# Mutational analysis of a minibinder against Adf-1

The target was transcription factor Adf-1 from Myrmicinae ants, in a sequence that may represent a single domain. Its binding site lay mainly on two helical stretches, where hydrophobic side chains sat among acidic and other polar residues.

Target sequence: MSDIDDNDNIDIDDEVLIAIVQQNPCLYAKSDANYKDHKVKEMKWKTISESLNCTADEAKKRWDSLRSQFSRKLRQQKMQPSGSGVIPEWPLMSCMSFLKSHIQNRKYVYI

Starting 71-residue minibinder: SYAGRIIDKLRPIMERLKVSKESREKFEAIAQAYYDNAGDPKKVEELLGELFNAFIAGVAKQKAADEAKNQ

A model of the two together, with the target as the first chain:
Amino acid sequence: MSDIDDNDNIDIDDEVLIAIVQQNPCLYAKSDANYKDHKVKEMKWKTISESLNCTADEAKKRWDSLRSQFSRKLRQQKMQPSGSGVIPEWPLMSCMSFLKSHIQNRKYVYI
Amino acid sequence: SYAGRIIDKLRPIMERLKVSKESREKFEAIAQAYYDNAGDPKKVEELLGELFNAFIAGVAKQKAADEAKNQ
């Protein structure tokens, strides 16, 4: 039953997850040849989950959470007129910076 | 350091997944090059990219080998 799904106690290493996703552009870059290929993407998520000792769903959920956090922090950064290092930095901002050119304006979609 | 922490995290993963000796040796050569060049920030950045590429390639190769055995 789902009581064991309290896998929230699984220590997913965010730095390793981010680094592996970066090496698999089909998971984030719409220009990638395999971006629309569900089977290729699922194979990639399986490899990631095995590397992280978690389920593919857990890896995907954590990635979605991290991407959402990055998008919010990036938006907050753009709204700050002075970014001269006085402002506390989100610890994962640097390692997630490869996503800057791939962030969609989904928040502007009227649907 | 960040790279040293990552190297230490990737080793037990490669052992758990039984990544090939060849792939692990390539990874360790890159890790050694990182330690040898730790004072050069541009070289460190380059070597981190090579390190992750070697790790991912090794895992993918082993996974493909495992699937072939299960056929």

None of these binders was made or assayed, and all structures and binding effects were computed. Each design was built on and compared with the working design, the best so far, which was replaced only where stated. Residues belong to the binder unless assigned to the target.

## 1. L10→N

L10, in helix 1, rested against target V16. The L10→N mutation greatly lowered predicted affinity. The variant could not be placed reliably on the target, possibly because a polar amide was a poor partner for valine.

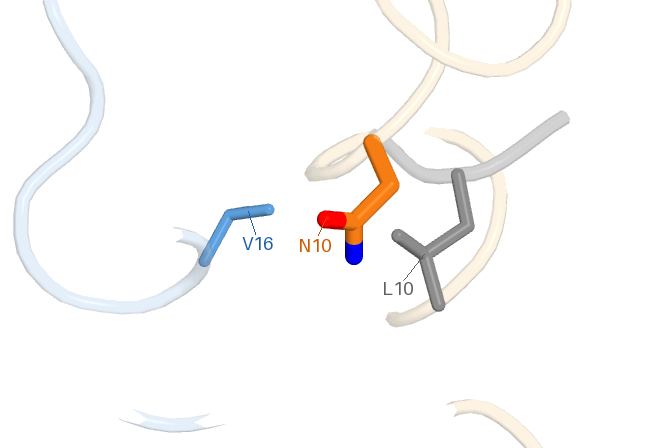
L10→N overlaid on the earlier pose near target V16, with the old side chain gray, the new one orange and target residues blue. The close-ups each come from a single predicted structure, whose polar contacts are dashed; the text goes by what most predictions agree on, which may be fewer bonds.

## 2. Y2→F

Y2, in helix 1, contacted target E15. Y2→F rendered the binder neither more nor less potent in the predictions. Phenylalanine touched target E15 and C95, and the hydroxyl appeared dispensable.

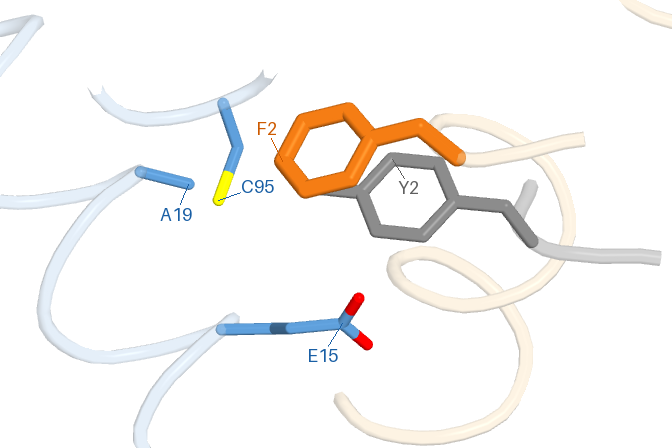
Y2→F with target E15, A19 and C95.

## 3. K9→A and I13→L

In helix 1, K9 lay against target D13 and V16 and formed salt bridges with target D13 and E15, while I13 grazed target S51. With K9→A and I13→L, modelled target engagement was reduced. No dependable binding geometry emerged. Losing a positive charge beside two carboxylates was a plausible cause, but the mutations were not separated.

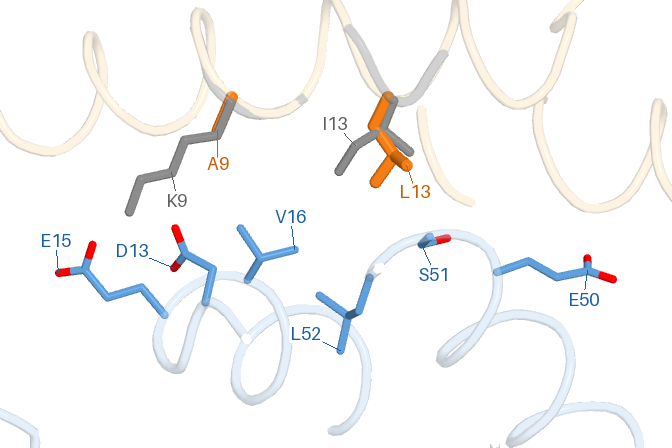
K9→A and I13→L overlaid on the earlier pose, with target D13, E15, V16 and S51.

## 4. I56→M and A60→D

In helix 3, I56 touched target I20, and A60 had no lasting partner. The variant carrying I56→M and A60→D was predicted to bind far better and became the working design. M56 reached both I20 and T47 of the target, and D60 hydrogen-bonded to that threonine. Either mutation could have helped anchor the helix.

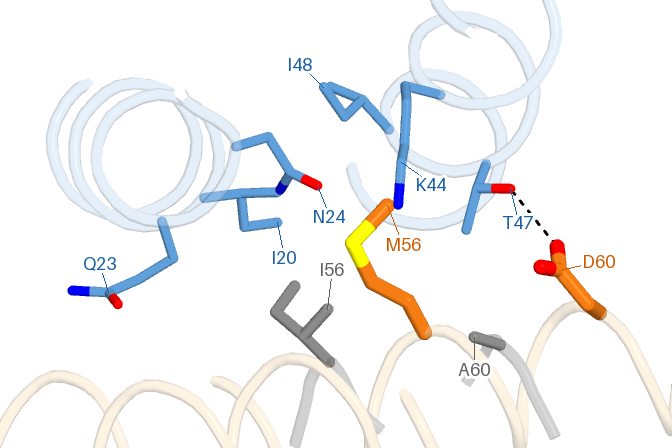
I56→M and A60→D with target I20, Q23, T47 and I48.

## 5. M56→I

M56 spanned target I20 and T47. With the reversion M56→I, and D60 retained, the design ended up a much weaker predicted binder. Isoleucine touched only target I20. Methionine therefore mattered in this background, perhaps because it fitted more easily than a side chain branched at the β-carbon.

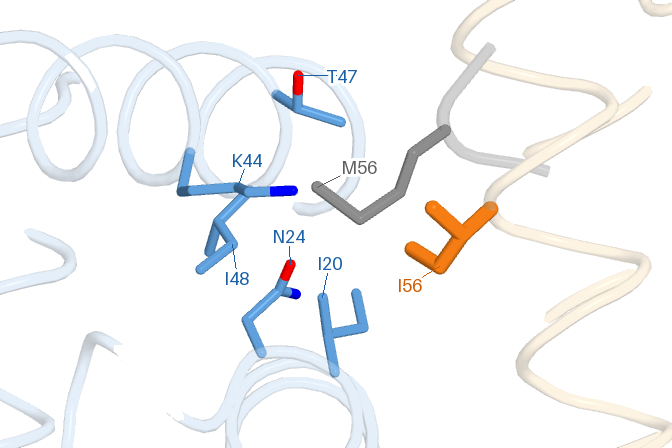
M56→I with target I20, T47 and I48.

## 6. L17→I and F52→Y

L17 in helix 1 contacted target E50, and F52 in helix 3 covered target A19, I20 and Q23. Together, L17→I and F52→Y sharply lowered computed affinity. I17 only brushed target E50, and Y52 lost target I20. An added hydroxyl may have suited this largely nonpolar patch poorly, although neither mutation was examined alone.

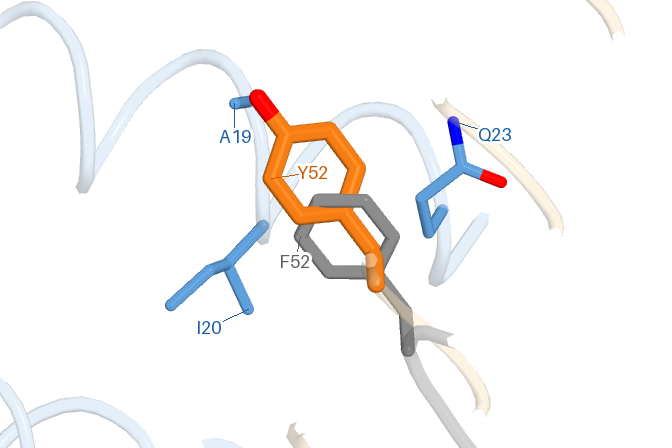
F52→Y with target A19, I20 and Q23.

## 7. R16→I

R16, in helix 1, hydrogen-bonded to the backbone of target E50 and S51 and leaned on target N53. R16→I rendered the binder far less potent in the predictions. Its position on the target became uncertain. Arginine probably secured carbonyls at the end of the target helix, which isoleucine could not do.

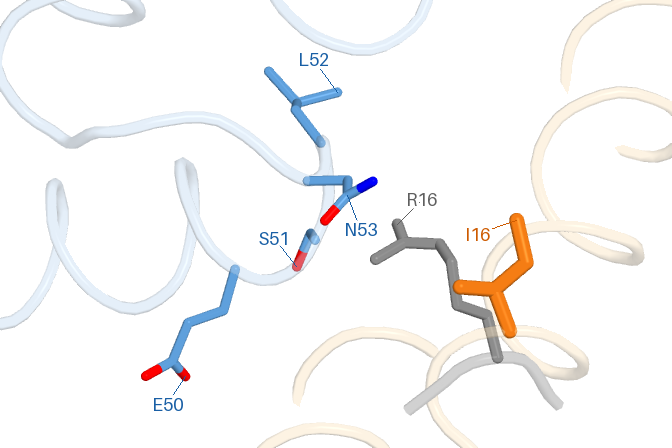
R16→I with target E50, S51, L52 and N53.

## 8. F55→G

F55, in helix 3, lay against target S51. With F55→G, predicted engagement was greatly reduced. Glycine made no persistent contact, R16 lost its packing with target N53, and M56 and V59 lost target T47. The ring may have supported the surrounding interface, and glycine may also have loosened the helix.

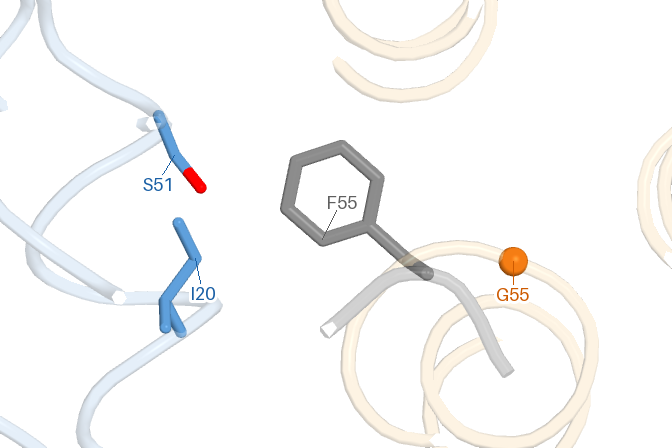
F55→G with target I20 and S51.

## 9. F52→D

F52 sat over target A19, I20 and Q23. The F52→D variant was predicted to bind worse. Aspartate retained only target Q23, although Y2 gained a contact with target E15. A carboxylate was probably costly to bury against alanine and isoleucine.

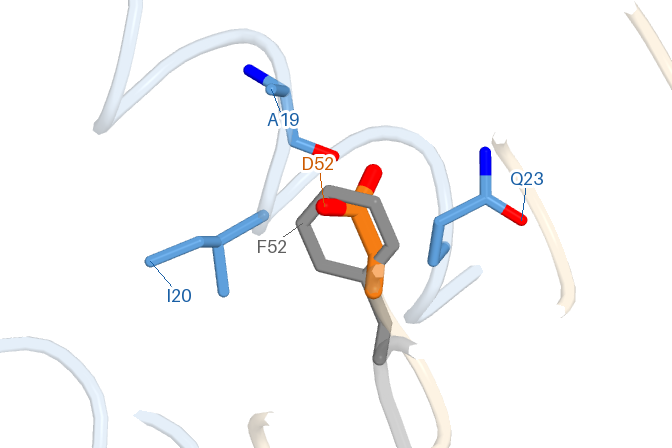
F52→D with target A19, I20 and Q23.

## 10. F52→V

F52→V replaced the same ring over target A19, I20 and Q23. The variant ended up a stronger predicted binder and became the working design. Valine kept all three partners, and Y2 gained target E15, as it had with aspartate. The contacts alone did not explain the improvement, but a compact nonpolar group may have fitted the patch more comfortably.

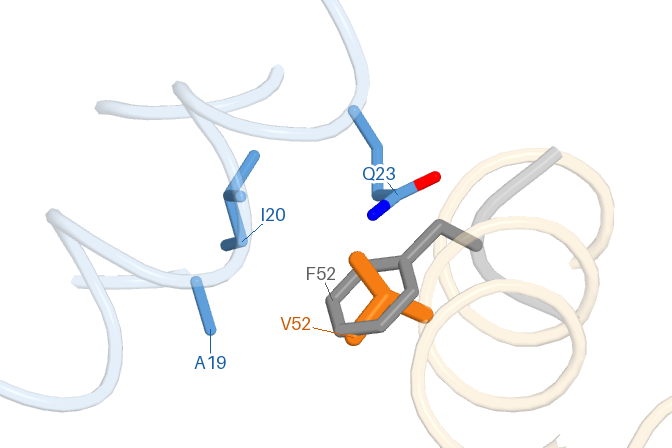
F52→V with target A19, I20 and Q23.

## 11. I6→V

I6, in helix 1, contacted target E15, V16 and A19. I6→V left predicted affinity essentially unchanged. Valine lost target V16, while Y2 gained hydrogen bonds to the backbone of target E15 and A19, which may have compensated.

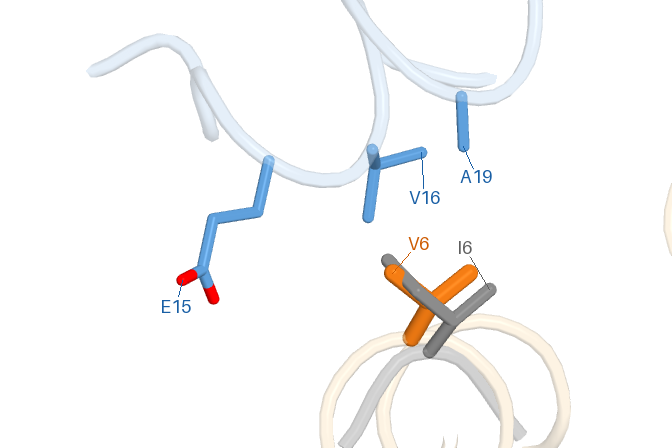
I6→V with target E15, V16 and A19.

## 12. L17→S

L17 now made only glancing contact with target E50 and S51. L17→S rendered the binder less potent in the predictions. Serine had no stable partner, and packing was lost between R16 and target N53 and between V59 and target T47. Leucine may have acted indirectly, by holding interface residues in position.

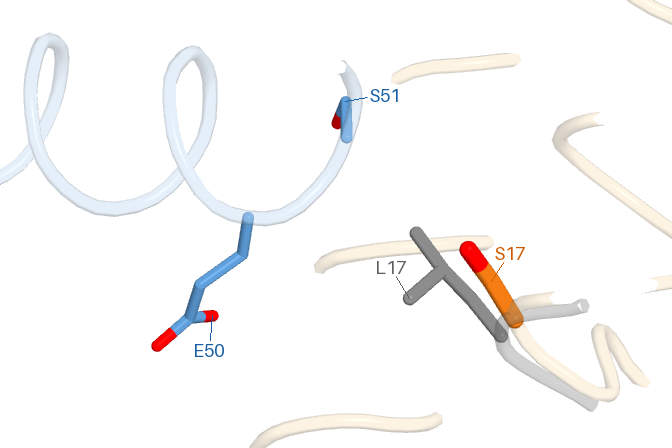
L17→S with target E50 and S51.

## 13. Y2→M and I13→H

Y2 touched target E15 and C95, and I13 rested on target S51. With Y2→M and I13→H, computed engagement was strongly reduced. M2 kept both partners, while H13 contacted target S51 and L52 and hydrogen-bonded to the serine's backbone. M56 gained target I48, but I6 lost target A19 and V59 lost target T47. Accommodating a polar ring might have shifted the interface, although neither mutation could be singled out.

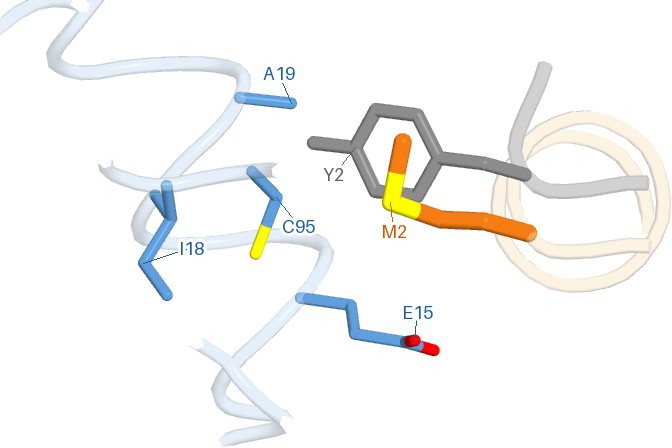
Y2→M with target E15, I18, A19 and C95.

## 14. K63→I and K69→A

In helix 3, K63 hydrogen-bonded to target T47 and lay against target E50 in a salt bridge, whereas K69 had no regular partner. The variant with K63→I and K69→A was predicted to bind about as well as the working design. I63 contacted target T47 and E50, and A69 remained unengaged. This packing and a new salt bridge from E67 to target K46 may have offset the lost polar bonds.

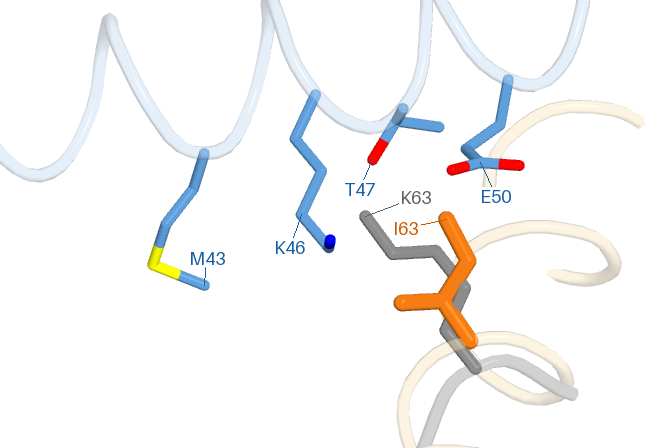
K63→I with target M43, K46, T47 and E50.

## 15. Q32→K and K63→I

Q32, in helix 2, made no sustained target contact, while K63 engaged target T47 and E50. With Q32→K and K63→I swapped in, predicted binding ended up much like that of the working design. K32 remained unengaged, I63 touched target T47 and E50, and E67 again paired with target K46, suggesting the same compensation.

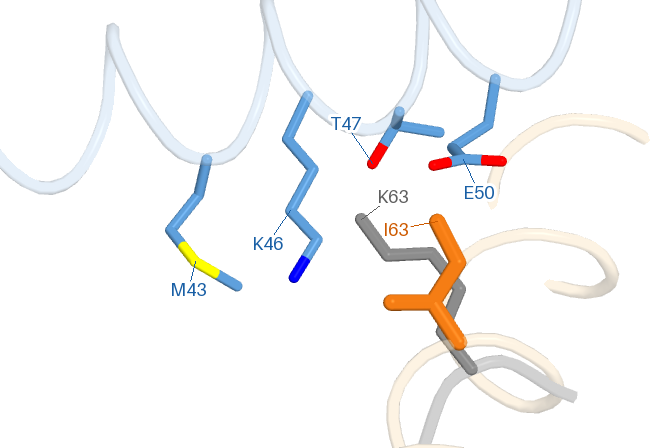
K63→I with target M43, K46, T47 and E50.

## 16. M56→L

M56 contacted target I20 and T47. M56→L kept computed affinity about the same. Leucine touched only target I20, and binder N53 gained a hydrogen bond to target Q23. Because leucine and isoleucine both lacked the target T47 contact, the penalty in design 5 more likely reflected side-chain shape than that loss alone.

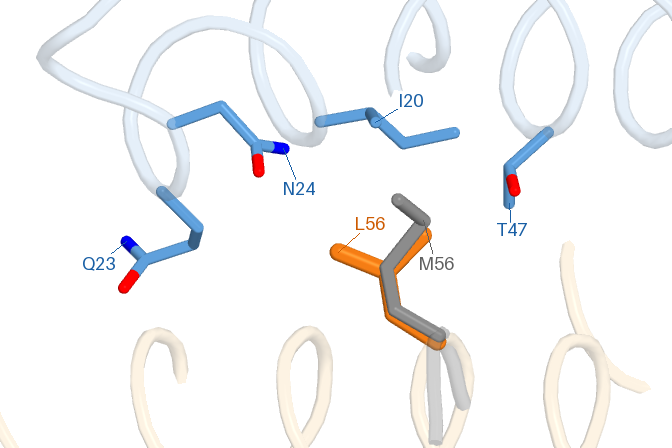
M56→L with target I20, Q23, N24 and T47.

## 17. I6→K and N53→S

I6 lay against target E15, V16 and A19, and binder N53, in helix 3, touched target Q23. I6→K with N53→S rendered the binder less potent in the predictions. K6 only skimmed target E15 and A19, S53 hydrogen-bonded to target Q23, and Y2 lost target C95. Poorer hydrophobic packing at position 6 was a possible cause, though it was not isolated.

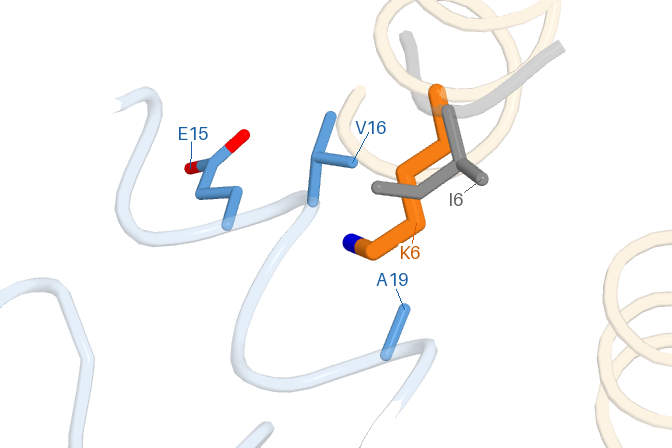
I6→K with target E15, V16 and A19.

## 18. I6→K and V59→S

I6 contacted target E15, V16 and A19, and V59, in helix 3, met target T47. With I6→K and V59→S, modelled engagement was greatly reduced. No reliable complex was obtained. The loss exceeded that in design 17, suggesting a role for nonpolar packing at position 59, although both designs carried two mutations.

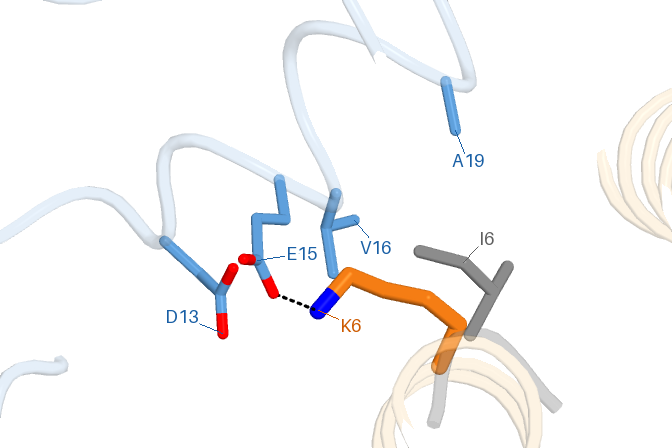
I6→K with target D13, E15, V16 and A19.

## Final design and target preferences

Design 10 was the best overall, carrying F52→V, I56→M and A60→D. It was predicted to bind far better than the starting design, and its interface was modelled with confidence.

Final sequence: SYAGRIIDKLRPIMERLKVSKESREKFEAIAQAYYDNAGDPKKVEELLGELVNAFMAGVDKQKAADEAKNQ

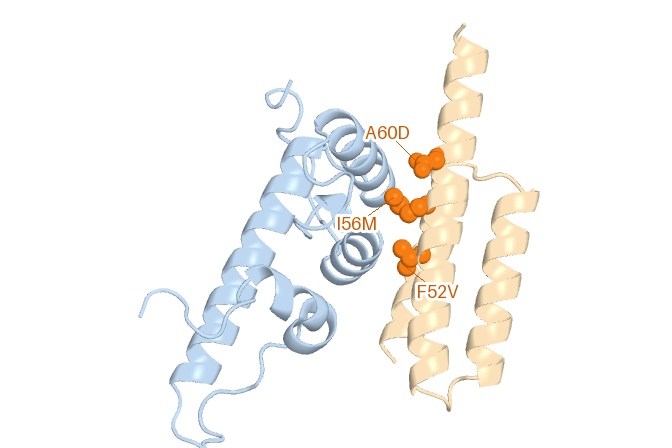
The final complex, with the target pale blue, the binder pale orange and side chains that differ from the start as orange spheres.

The predictions favored a nonpolar center bordered by charged groups. On helix 3, they preferred compact valine at position 52 over target A19, I20 and Q23, phenylalanine rather than glycine at 55, and methionine or leucine at 56 against target I20. V59 and D60 met target T47, although their individual contributions were unresolved.

On helix 1, the favored designs kept leucine at 10 and 17, isoleucine or valine at 6, and arginine at 16 for the backbone of target E50 and S51. They also retained I13 against target S51, and R5 and K9 by the target's acidic D13 and E15, though none of these three binder residues was mutated alone. Position 2 accepted tyrosine or phenylalanine, and position 63 lysine or isoleucine.

The predictions disfavored aspartate at 52, glycine at 55, isoleucine at 16 or 56, and small polar residues at 10 or 17. Paired mutations also counted, less certainly, against lysine at 6, alanine at 9, histidine at 13, tyrosine at 52 and serine at 59.